A phenylalanine on an exposed β-strand, flanked by an isoleucine, a histidine and an arginine, was the landmark of this site on the ribosome hibernation promoting factor from Myxococcota. The binder was a nanobody of 118 residues. All structures and binding outcomes here came from computational prediction, with nothing measured at the bench.

Target sequence: MEIQHTAKDFELTDAIRGYAEEKFGKACSQLDGFSGIRLHLTYEQIGHSNHGDNQGCTAILFVPNSEPLKAEEATSDLYATIDAAAKDIERQVRRYREKHIERQQRGG

Starting nanobody: QVQLVESGGGLVQAGGSLRLSCAASRSIDNIIAMGWYRQAPGKQRELVADILIFGSTGYADSVKGRFTIARDNAKNTAYLQMNSLKPEDTAVYYCNALLLRRRVVSLWGQGTQVTVSS

Computed backbone of the complex, before any changes:
Amino acid sequence: MEIQHTAKDFELTDAIRGYAEEKFGKACSQLDGFSGIRLHLTYEQIGHSNHGDNQGCTAILFVPNSEPLKAEEATSDLYATIDAAAKDIERQVRRYREKHIERQQRGG
Amino acid sequence: QVQLVESGGGLVQAGGSLRLSCAASRSIDNIIAMGWYRQAPGKQRELVADILIFGSTGYADSVKGRFTIARDNAKNTAYLQMNSLKPEDTAVYYCNALLLRRRVVSLWGQGTQVTVSS
């Protein structure tokens, strides 16, 4: 799975990239063997404050034959935000895969 | 406000080719992806092809090997080259752009008709 990272007025470290790739890799594991799976992750500090739920992560997962799956999360801790976004993507991946299997079983 | 404008649709015989273009009416910041969707009468809109800002592409199974999506280096124009057209490709084709502003925003064109005759 190809993963692209974008930081908007945000320092993106190797630690953040590695953590996100591990979490989203697991979240999308039900799509192993699918072609055309691509993930775009955007990280930002929301607003002008350094406190509150200002650590944002937006995940957009591009899948075949469907509009992209999207998760937008923000908490006070970026690693917690990544966890939340990955769990959201995992739920959507399960629903997407269920629909994909149903279409193939019906011959369509 | 920014609008996407499709062009290049029309009537073509089976086996023929068309090239669709999608251009923004104004400069667009923070594009994540552009893509083409289509809707035939009585059917739901379906993804045809998309391209991420850094060049990664995806295709619907029904068009792989026949259609090619590309972006202009100017970043605000997407093209869909459609070869070996079949009557089942007849649909209204819509351009889509995904933008990251405060949230992900989906921008749609008005659509262009593609009709493939036998």
């Amino acid at each position: 799975m190809e993963i692209q990272h974008t930081a908007k007025d945000f320092e993106l470290t190797d630690a953040i990239r590695g953590y996100a790739e591990e979490k989203f890799g697991k979240a999308c594991s039900q799509l192993d063997g699918f072609s055309g799976i691509r993930l775009h992750l955007t990280y930002e500090q929301i607003g002008h404050s350094n406190h509150g739920d200002n650590q944002g992560c937006t995940a957009i997962l591009f899948v075949p034959n469907s509009e992209p799956l999207k998760a937008e999360e923000a908490t006070s801790d970026l690693y917690a935000t990544i966890d939340a976004a990955a769990k959201d993507i995992e739920r959507q991946v399960r629903r997407y895969r269920e629909k994909h299997i149903e279409r193939q079983q019906r011959g369509g | 406000q920014v609008q996407l404008v499709e062009s290049g649709g029309g009537l073509v015989q089976a086996g023929g080719s068309l090239r669709l273009s999608c251009a923004a009416s104004r400069s667009i910041d923070n594009i994540i992806a552009m893509g083409w969707y289509r809707q035939a009468p009585g059917k739901q809109r379906e993804l045809v092809a998309d391209i991420l800002i850094f060049g990664s592409t995806g295709y619907a199974d029904s068009v792989k090997g026949r259609f090619t999506i590309a972006r202009d280096n100017a970043k605000n124009t997407a093209y869909l080259q459609m070869n070996s057209l079949k009557p089942e490709d007849t649909a209204v084709y819509y351009c889509n752009a995904l933008l990251l502003r405060r949230r992900v925003v989906s921008l749609w064109g008005q659509g262009t008709q593609v009709t493939v005759s036998s």

Residues are numbered sequentially along each chain, without an antibody numbering scheme. In the starting model, the landmark, target Phe62, was covered by Ala33, Leu52 and Leu98, from the nanobody's CDR1, CDR2 and CDR3 loops respectively. Binder Asp50 formed a salt bridge with target Arg38, and the framework lay against the target loop from Asn65 to Glu67. Each variant was built on the running best and compared with it.

## Variant 1: positions 52 and 100

Leucine 52 to phenylalanine was paired with leucine 100 to glutamine. Binder Leu52 had rested against target Arg38 and Phe62, and Leu100, in CDR3, against target Thr42. The variant was predicted to bind worse and was dropped. It had no reliable docked model, so crowding by the ring and the loss of a nonpolar contact were both only possibilities.

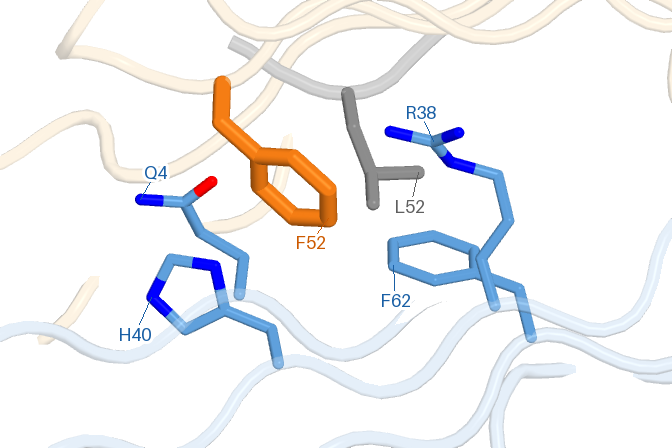
Leucine 52 to phenylalanine beside target Gln4, Arg38, His40 and Phe62, with the old side chain gray, the new one orange and target residues blue. Only one of the repeated predictions is pictured each time, with dashes for its possible hydrogen bonds; the description keeps to bonds found in a majority of the models.

## Variant 2: positions 57 and 104

The mutations were threonine 57 to phenylalanine and valine 104 to leucine. Binder Thr57, in CDR2, had only grazed target Arg38. Val104, in CDR3, had sat against target Ile60 and Lys70, with a backbone hydrogen bond to Glu72. The predicted effect was negative, and neither was kept. The complex could not be modelled with confidence; perhaps one of the larger side chains did not fit.

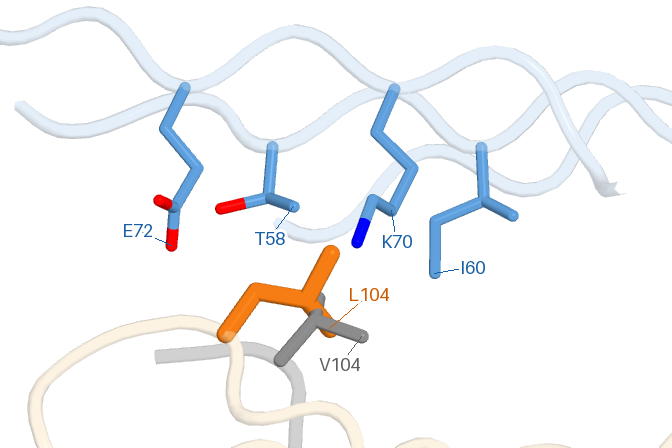
Valine 104 to leucine near target Thr58, Ile60, Lys70 and Glu72.

## Variant 3: positions 52 and 58

Leucine 52 to valine came with glycine 58 to arginine, both in CDR2. Leu52 had touched target Arg38 and Phe62, while Gly58 had just brushed Arg38. The pair was predicted to destabilize the complex and was discarded. No dependable structure emerged, though a new positive charge near target Arg38 was a plausible liability.

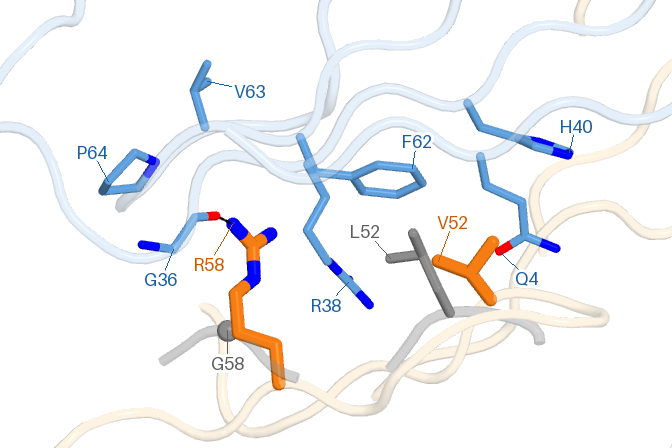
Glycine 58 to arginine and leucine 52 to valine, with target residues including Arg38, His40, Phe62 and Pro64.

## Variant 4: position 52

Leucine 52 to glutamate, tested alone, put an acid where the binder had met target Arg38 and Phe62. Predicted binding was essentially unchanged, and leucine stayed. Glu52 still touched Phe62 but made no salt bridge with Arg38, and binder Leu98 lost its own contact with Phe62. Those losses did not explain the neutral result, but the position evidently did not require leucine.

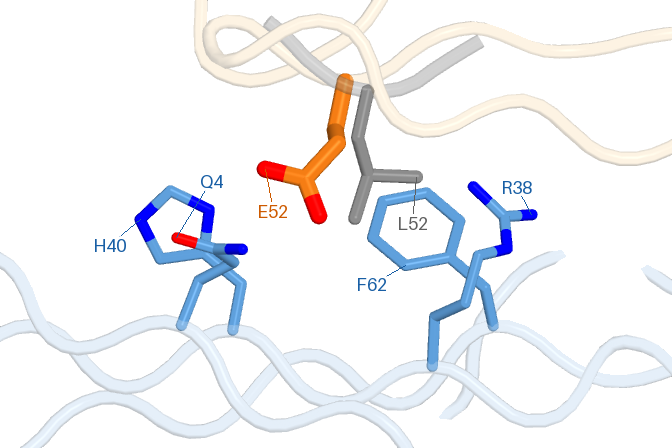
Leucine 52 to glutamate among target Gln4, Arg38, His40 and Phe62.

## Variant 5: positions 54 and 56

In CDR2, phenylalanine 54 to tyrosine was combined with serine 56 to isoleucine. Phe54 had lain on target Gln4, and Ser56 had hydrogen-bonded to Glu2 and touched Arg38. The predicted effect was neutral, leaving the running best in place. Tyr54 kept the Gln4 contact, while Ile56 gave up the hydrogen bond and leaned on Glu2, Gln4 and Arg38. The added packing may have offset the lost bond.

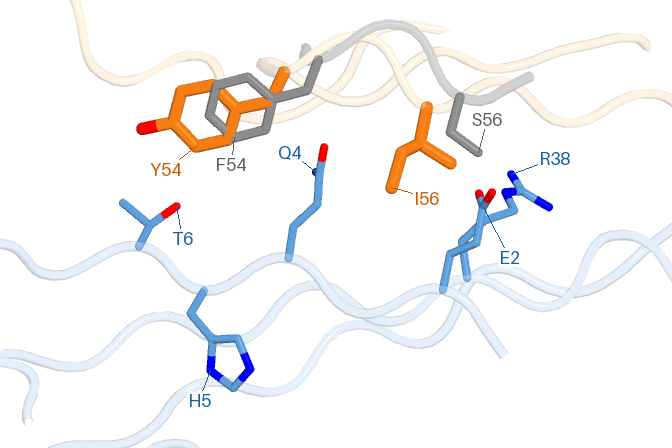
Serine 56 to isoleucine and phenylalanine 54 to tyrosine near target Glu2, Gln4, Thr6 and Arg38.

## Variant 6: positions 30, 57 and 101

This variant carried asparagine 30 to aspartate, threonine 57 to tyrosine and arginine 101 to glutamine. Asn30, in CDR1, and Arg101, in CDR3, had skimmed target Lys8, as Thr57 had skimmed Arg38. It was predicted to bind worse and was set aside. Its placement on the target was uncertain, leaving the cause open. Like variant 2, it had an aromatic ring at binder position 57, a possible common factor.

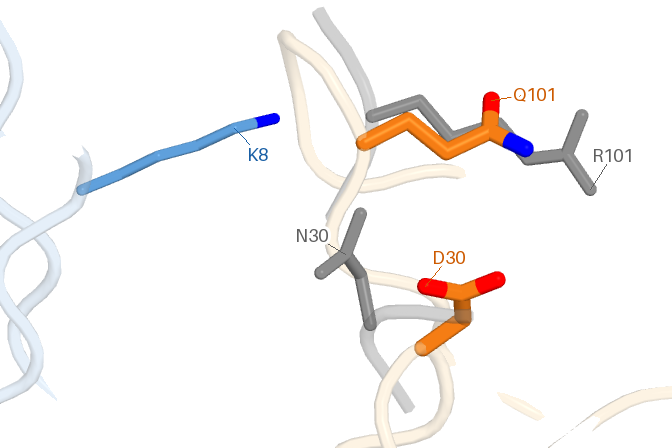
Arginine 101 to glutamine and asparagine 30 to aspartate beside target Lys8.

## Variant 7: positions 100 to 102

CDR3 received leucine 100 to aspartate, arginine 101 to glycine and arginine 102 to lysine. Leu100 had rested on target Thr42, and the arginines had made glancing contact with Lys8 and Glu44, respectively. The predicted effect was negative, so none was retained. No trustworthy model resulted. Asp100 might have been repelled by target Glu44, or the glycine might have loosened the loop.

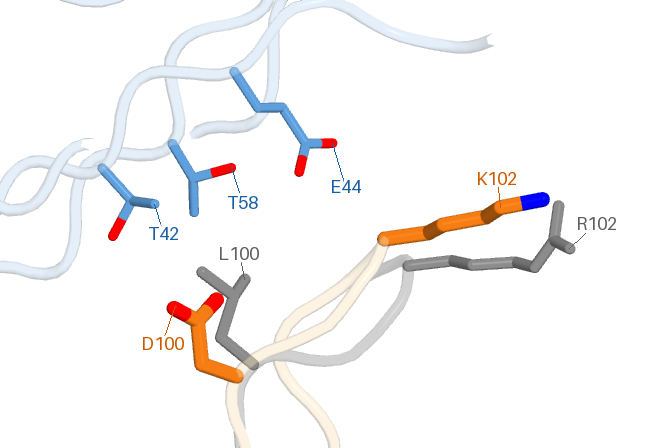
Leucine 100 to aspartate and arginine 102 to lysine, overlaid on the earlier design's pose near target Thr42, Glu44 and Thr58.

## Variant 8: position 100

Leucine 100 to tyrosine replaced the binder side chain that had touched target Thr42. The variant was predicted to bind far better and became the running best. Tyr100 spread across target Lys8, Thr42 and Thr58 and hydrogen-bonded to Glu44. Elsewhere, binder Ile32 gained contact with target Phe62, while framework Arg45 lost a salt bridge to target Glu67.

Tyrosine probably suited this patch because its ring could cover the threonines and the lysine's hydrocarbon stem while its hydroxyl reached the acid. Leucine, glutamine and aspartate offered no such combination.

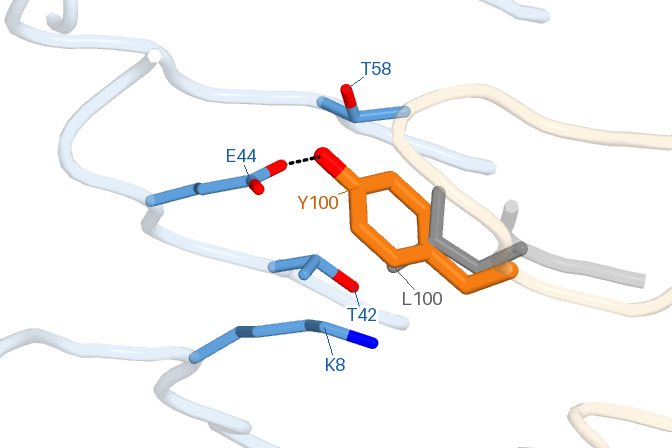
Leucine 100 to tyrosine among target Lys8, Thr42, Glu44 and Thr58.

## Variant 9: position 104

Valine 104 to isoleucine added a single carbon to the binder residue lying against target Ile60 and Lys70 and bonded through its backbone to Glu72. The mutation was predicted to destabilize the complex, and valine stayed. Ile104 kept those contacts and added target Thr58, while binder Leu52 picked up target Gln4. The contacts thus did not explain the decline. A snug space was one possibility, consistent with the leucine in variant 2.

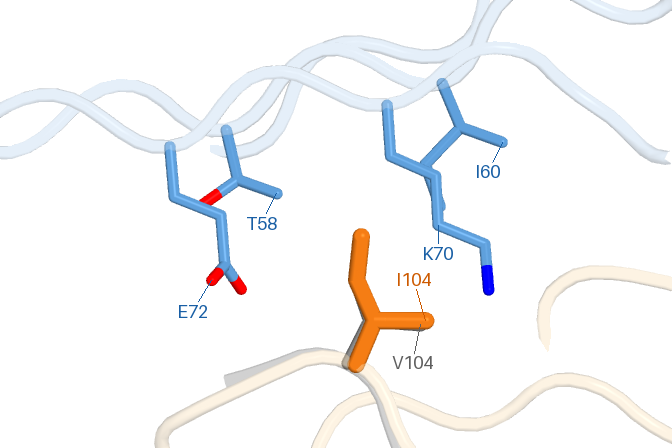
Valine 104 to isoleucine near target Thr58, Ile60, Lys70 and Glu72.

## Variant 10: positions 52, 58 and 104

Leucine 52 to tyrosine and glycine 58 to tyrosine were joined by valine 104 to glycine. Leu52 had met target Arg38 and Phe62, Gly58 had grazed Arg38, and Val104 had contacted Ile60, Lys70 and Glu72. The predicted effect was strongly negative, and the set was rejected. No convincing complex was obtained. The rings may have crowded the surface around Arg38, or removing valine may have left Ile60 uncovered.

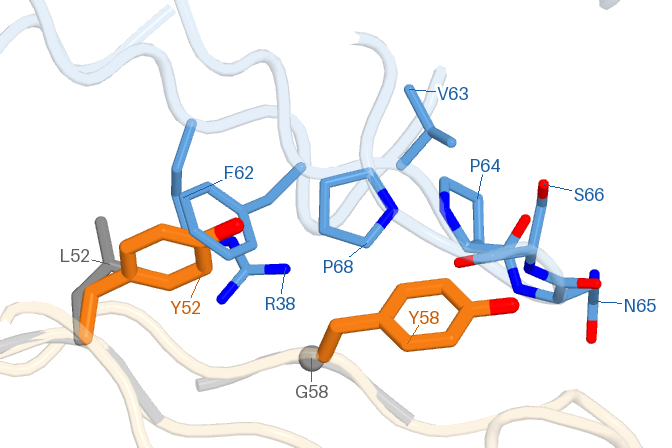
Leucine 52 to tyrosine and glycine 58 to tyrosine, overlaid on the earlier design's pose near target Arg38, Phe62, Pro64 and Ser66.

## Variant 11: positions 32, 56 and 102

Next came isoleucine 32 to histidine, serine 56 to isoleucine and arginine 102 to alanine. Ile32, in CDR1, had nestled against target His40, Ile60 and Phe62. Ser56 had contacted Glu2 and Arg38, and Arg102 had brushed Glu44. The variant was predicted to bind far worse and was dropped. Its docking was unreliable, but since Ile56 had been tolerated in variant 5, suspicion fell more on the polar histidine in a largely nonpolar patch.

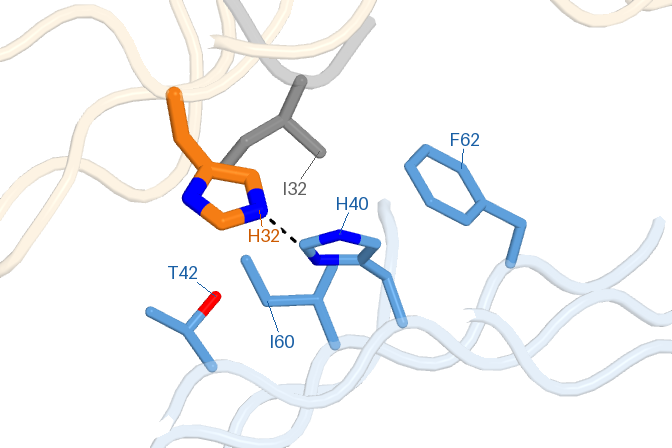
Isoleucine 32 to histidine beside target His40, Thr42, Ile60 and Phe62.

## Variant 12: positions 32, 54 and 58

Isoleucine 32 to leucine accompanied phenylalanine 54 to alanine and glycine 58 to asparagine. Ile32 had touched target His40, Ile60 and Phe62, Phe54 had covered Gln4, and Gly58 had lain near Arg38. Together the mutations were predicted to destabilize the complex greatly, and none was kept. Without a credible model, the altered branching at 32, the lost ring at 54 and the added bulk at 58 all remained suspects.

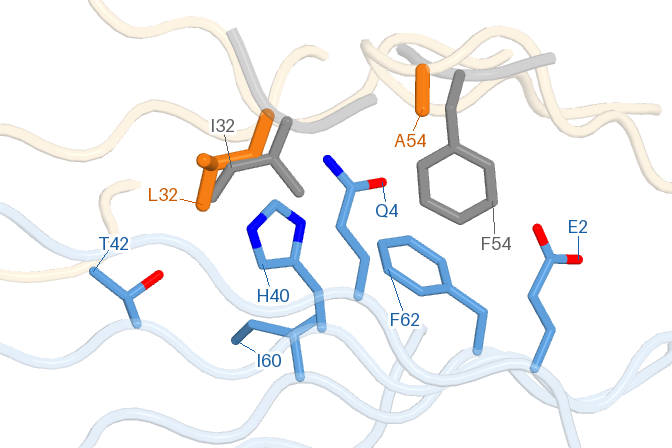
Isoleucine 32 to leucine and phenylalanine 54 to alanine, with target residues including Gln4, His40, Ile60 and Phe62.

## Variant 13: positions 31 and 103

Isoleucine 31 to leucine was paired with arginine 103 to histidine. Ile31, in CDR1, had no stable target contact. Arg103, in CDR3, had formed a salt bridge with target Glu72 at the start but by now only grazed it. The predicted effect was positive, and this became the running best. His103 hydrogen-bonded to Glu72, while Leu31 still made no lasting contact. The shorter, less flexible histidine may have met the acid more readily, although an indirect contribution from Leu31 could not be excluded.

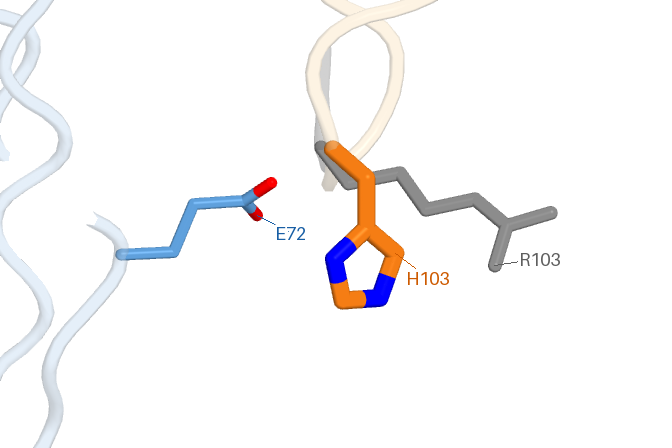
Arginine 103 to histidine beside target Glu72.

## Variant 14: positions 56, 98 and 106

This variant combined serine 56 to glycine, leucine 98 to isoleucine and serine 106 to aspartate. Ser56 had hydrogen-bonded to target Glu2 and held Arg38 through packing and a backbone hydrogen bond. In CDR3, Leu98 had touched target Phe62 and Ser106 had brushed Lys70. The set was predicted to stabilize the complex and was carried forward as the running best.

Gly56 kept only the backbone bond to Arg38, Ile98 stayed on Phe62, and Asp106 formed a salt bridge with Lys70. That charge pair was an appealing explanation, but no variant isolated it.

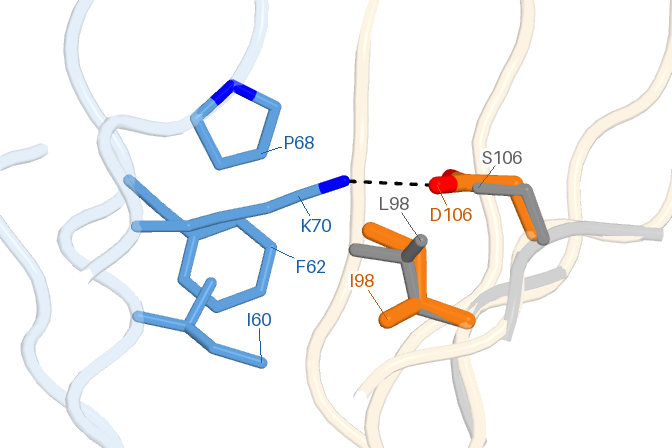
Leucine 98 to isoleucine and serine 106 to aspartate near target Ile60, Phe62, Pro68 and Lys70.

## Variant 15: position 102

Arginine 102 to asparagine shortened a binder side chain that had loosely skirted target Glu44, Ile46, Gly47 and Glu72. Predicted binding held about level, and arginine was retained. Asn102 only grazed target Lys8 and Glu44, while binder Arg101 gained a backbone hydrogen bond to Lys8. The charge at 102 apparently contributed little, despite the acids nearby.

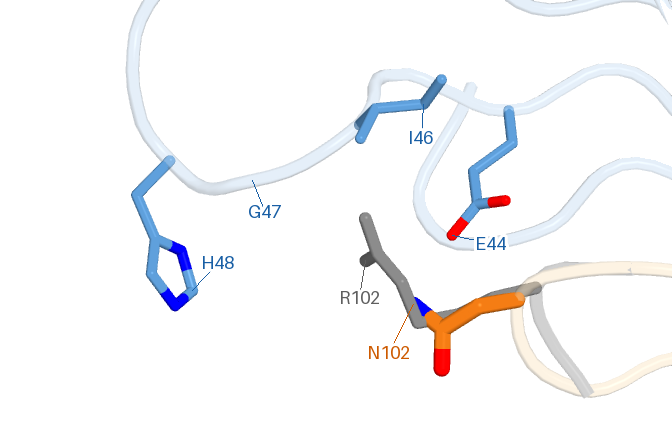
Arginine 102 to asparagine near target Glu44, Ile46, Gly47 and His48.

## Variant 16: positions 30, 56 and 104

The mutations were asparagine 30 to tyrosine, glycine 56 to tryptophan and valine 104 to lysine. Asn30 had skimmed target Lys8, Gly56 had bonded through its backbone to Arg38, and Val104 had sat against Ile60 and Lys70. The variant was predicted to bind far worse and was discarded.

Tyr30 lay on Lys8 and Trp56 on Glu2 and Arg38, but the backbone bond was gone and Lys104 held no stable contact. Binder Tyr100 lost target Glu44 and Thr58, and framework Lys64 lost a hydrogen bond to target Ser35. New contacts from binder Leu47, Tyr100 and Arg102 to target Asn65, Thr6 and Glu44, respectively, evidently did not compensate. Repulsion between Lys104 and target Lys70, or the tryptophan's bulk, may have shifted the interface.

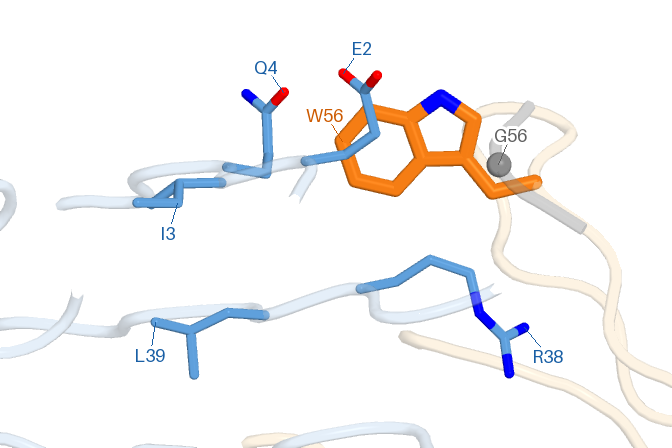
Glycine 56 to tryptophan, with target residues including Glu2, Gln4 and Arg38.

## The final design

Variant 14 was the best overall, with a confidently modelled interface and far better predicted binding than the start. Its new residues were Leu31, Gly56, Ile98, Tyr100, His103 and Asp106, although the His103 hydrogen bond was no longer evident in the final model.

Final nanobody: QVQLVESGGGLVQAGGSLRLSCAASRSIDNLIAMGWYRQAPGKQRELVADILIFGGTGYADSVKGRFTIARDNAKNTAYLQMNSLKPEDTAVYYCNAILYRRHVVDLWGQGTQVTVSS

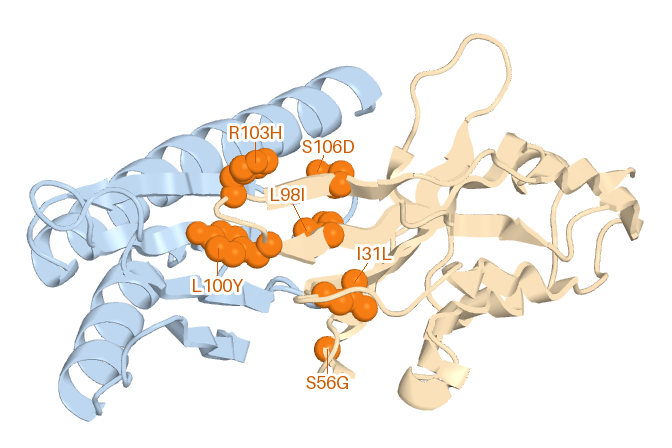
The whole final complex, with the target pale blue, the binder pale orange and side chains that differ from the start as orange spheres.

## What this target wanted

The predictions most clearly favored tyrosine at binder position 100, covering target Lys8, Thr42 and Thr58 and bonding to Glu44. The best models covered target Ile60 and Phe62 with compact nonpolar side chains: Ile32, Ala33, Leu52, Ile98 and Val104. Around that core, they placed acids at binder 50 and 106 opposite target Arg38 and Lys70, and an aromatic ring at 54 on Gln4. Framework Tyr37, Leu47, Asp61 and Lys64 held the target's loops. Histidine at 103 and aspartate at 106 were favored only as parts of combinations, and position 102 accepted a neutral residue.

The predictions argued against replacing Val104, even with isoleucine. More tentatively, because these mutations never came alone, they disfavored replacing Ile32 or Gly58, putting rings at 52, 56 or 57, and putting glutamine or aspartate at 100.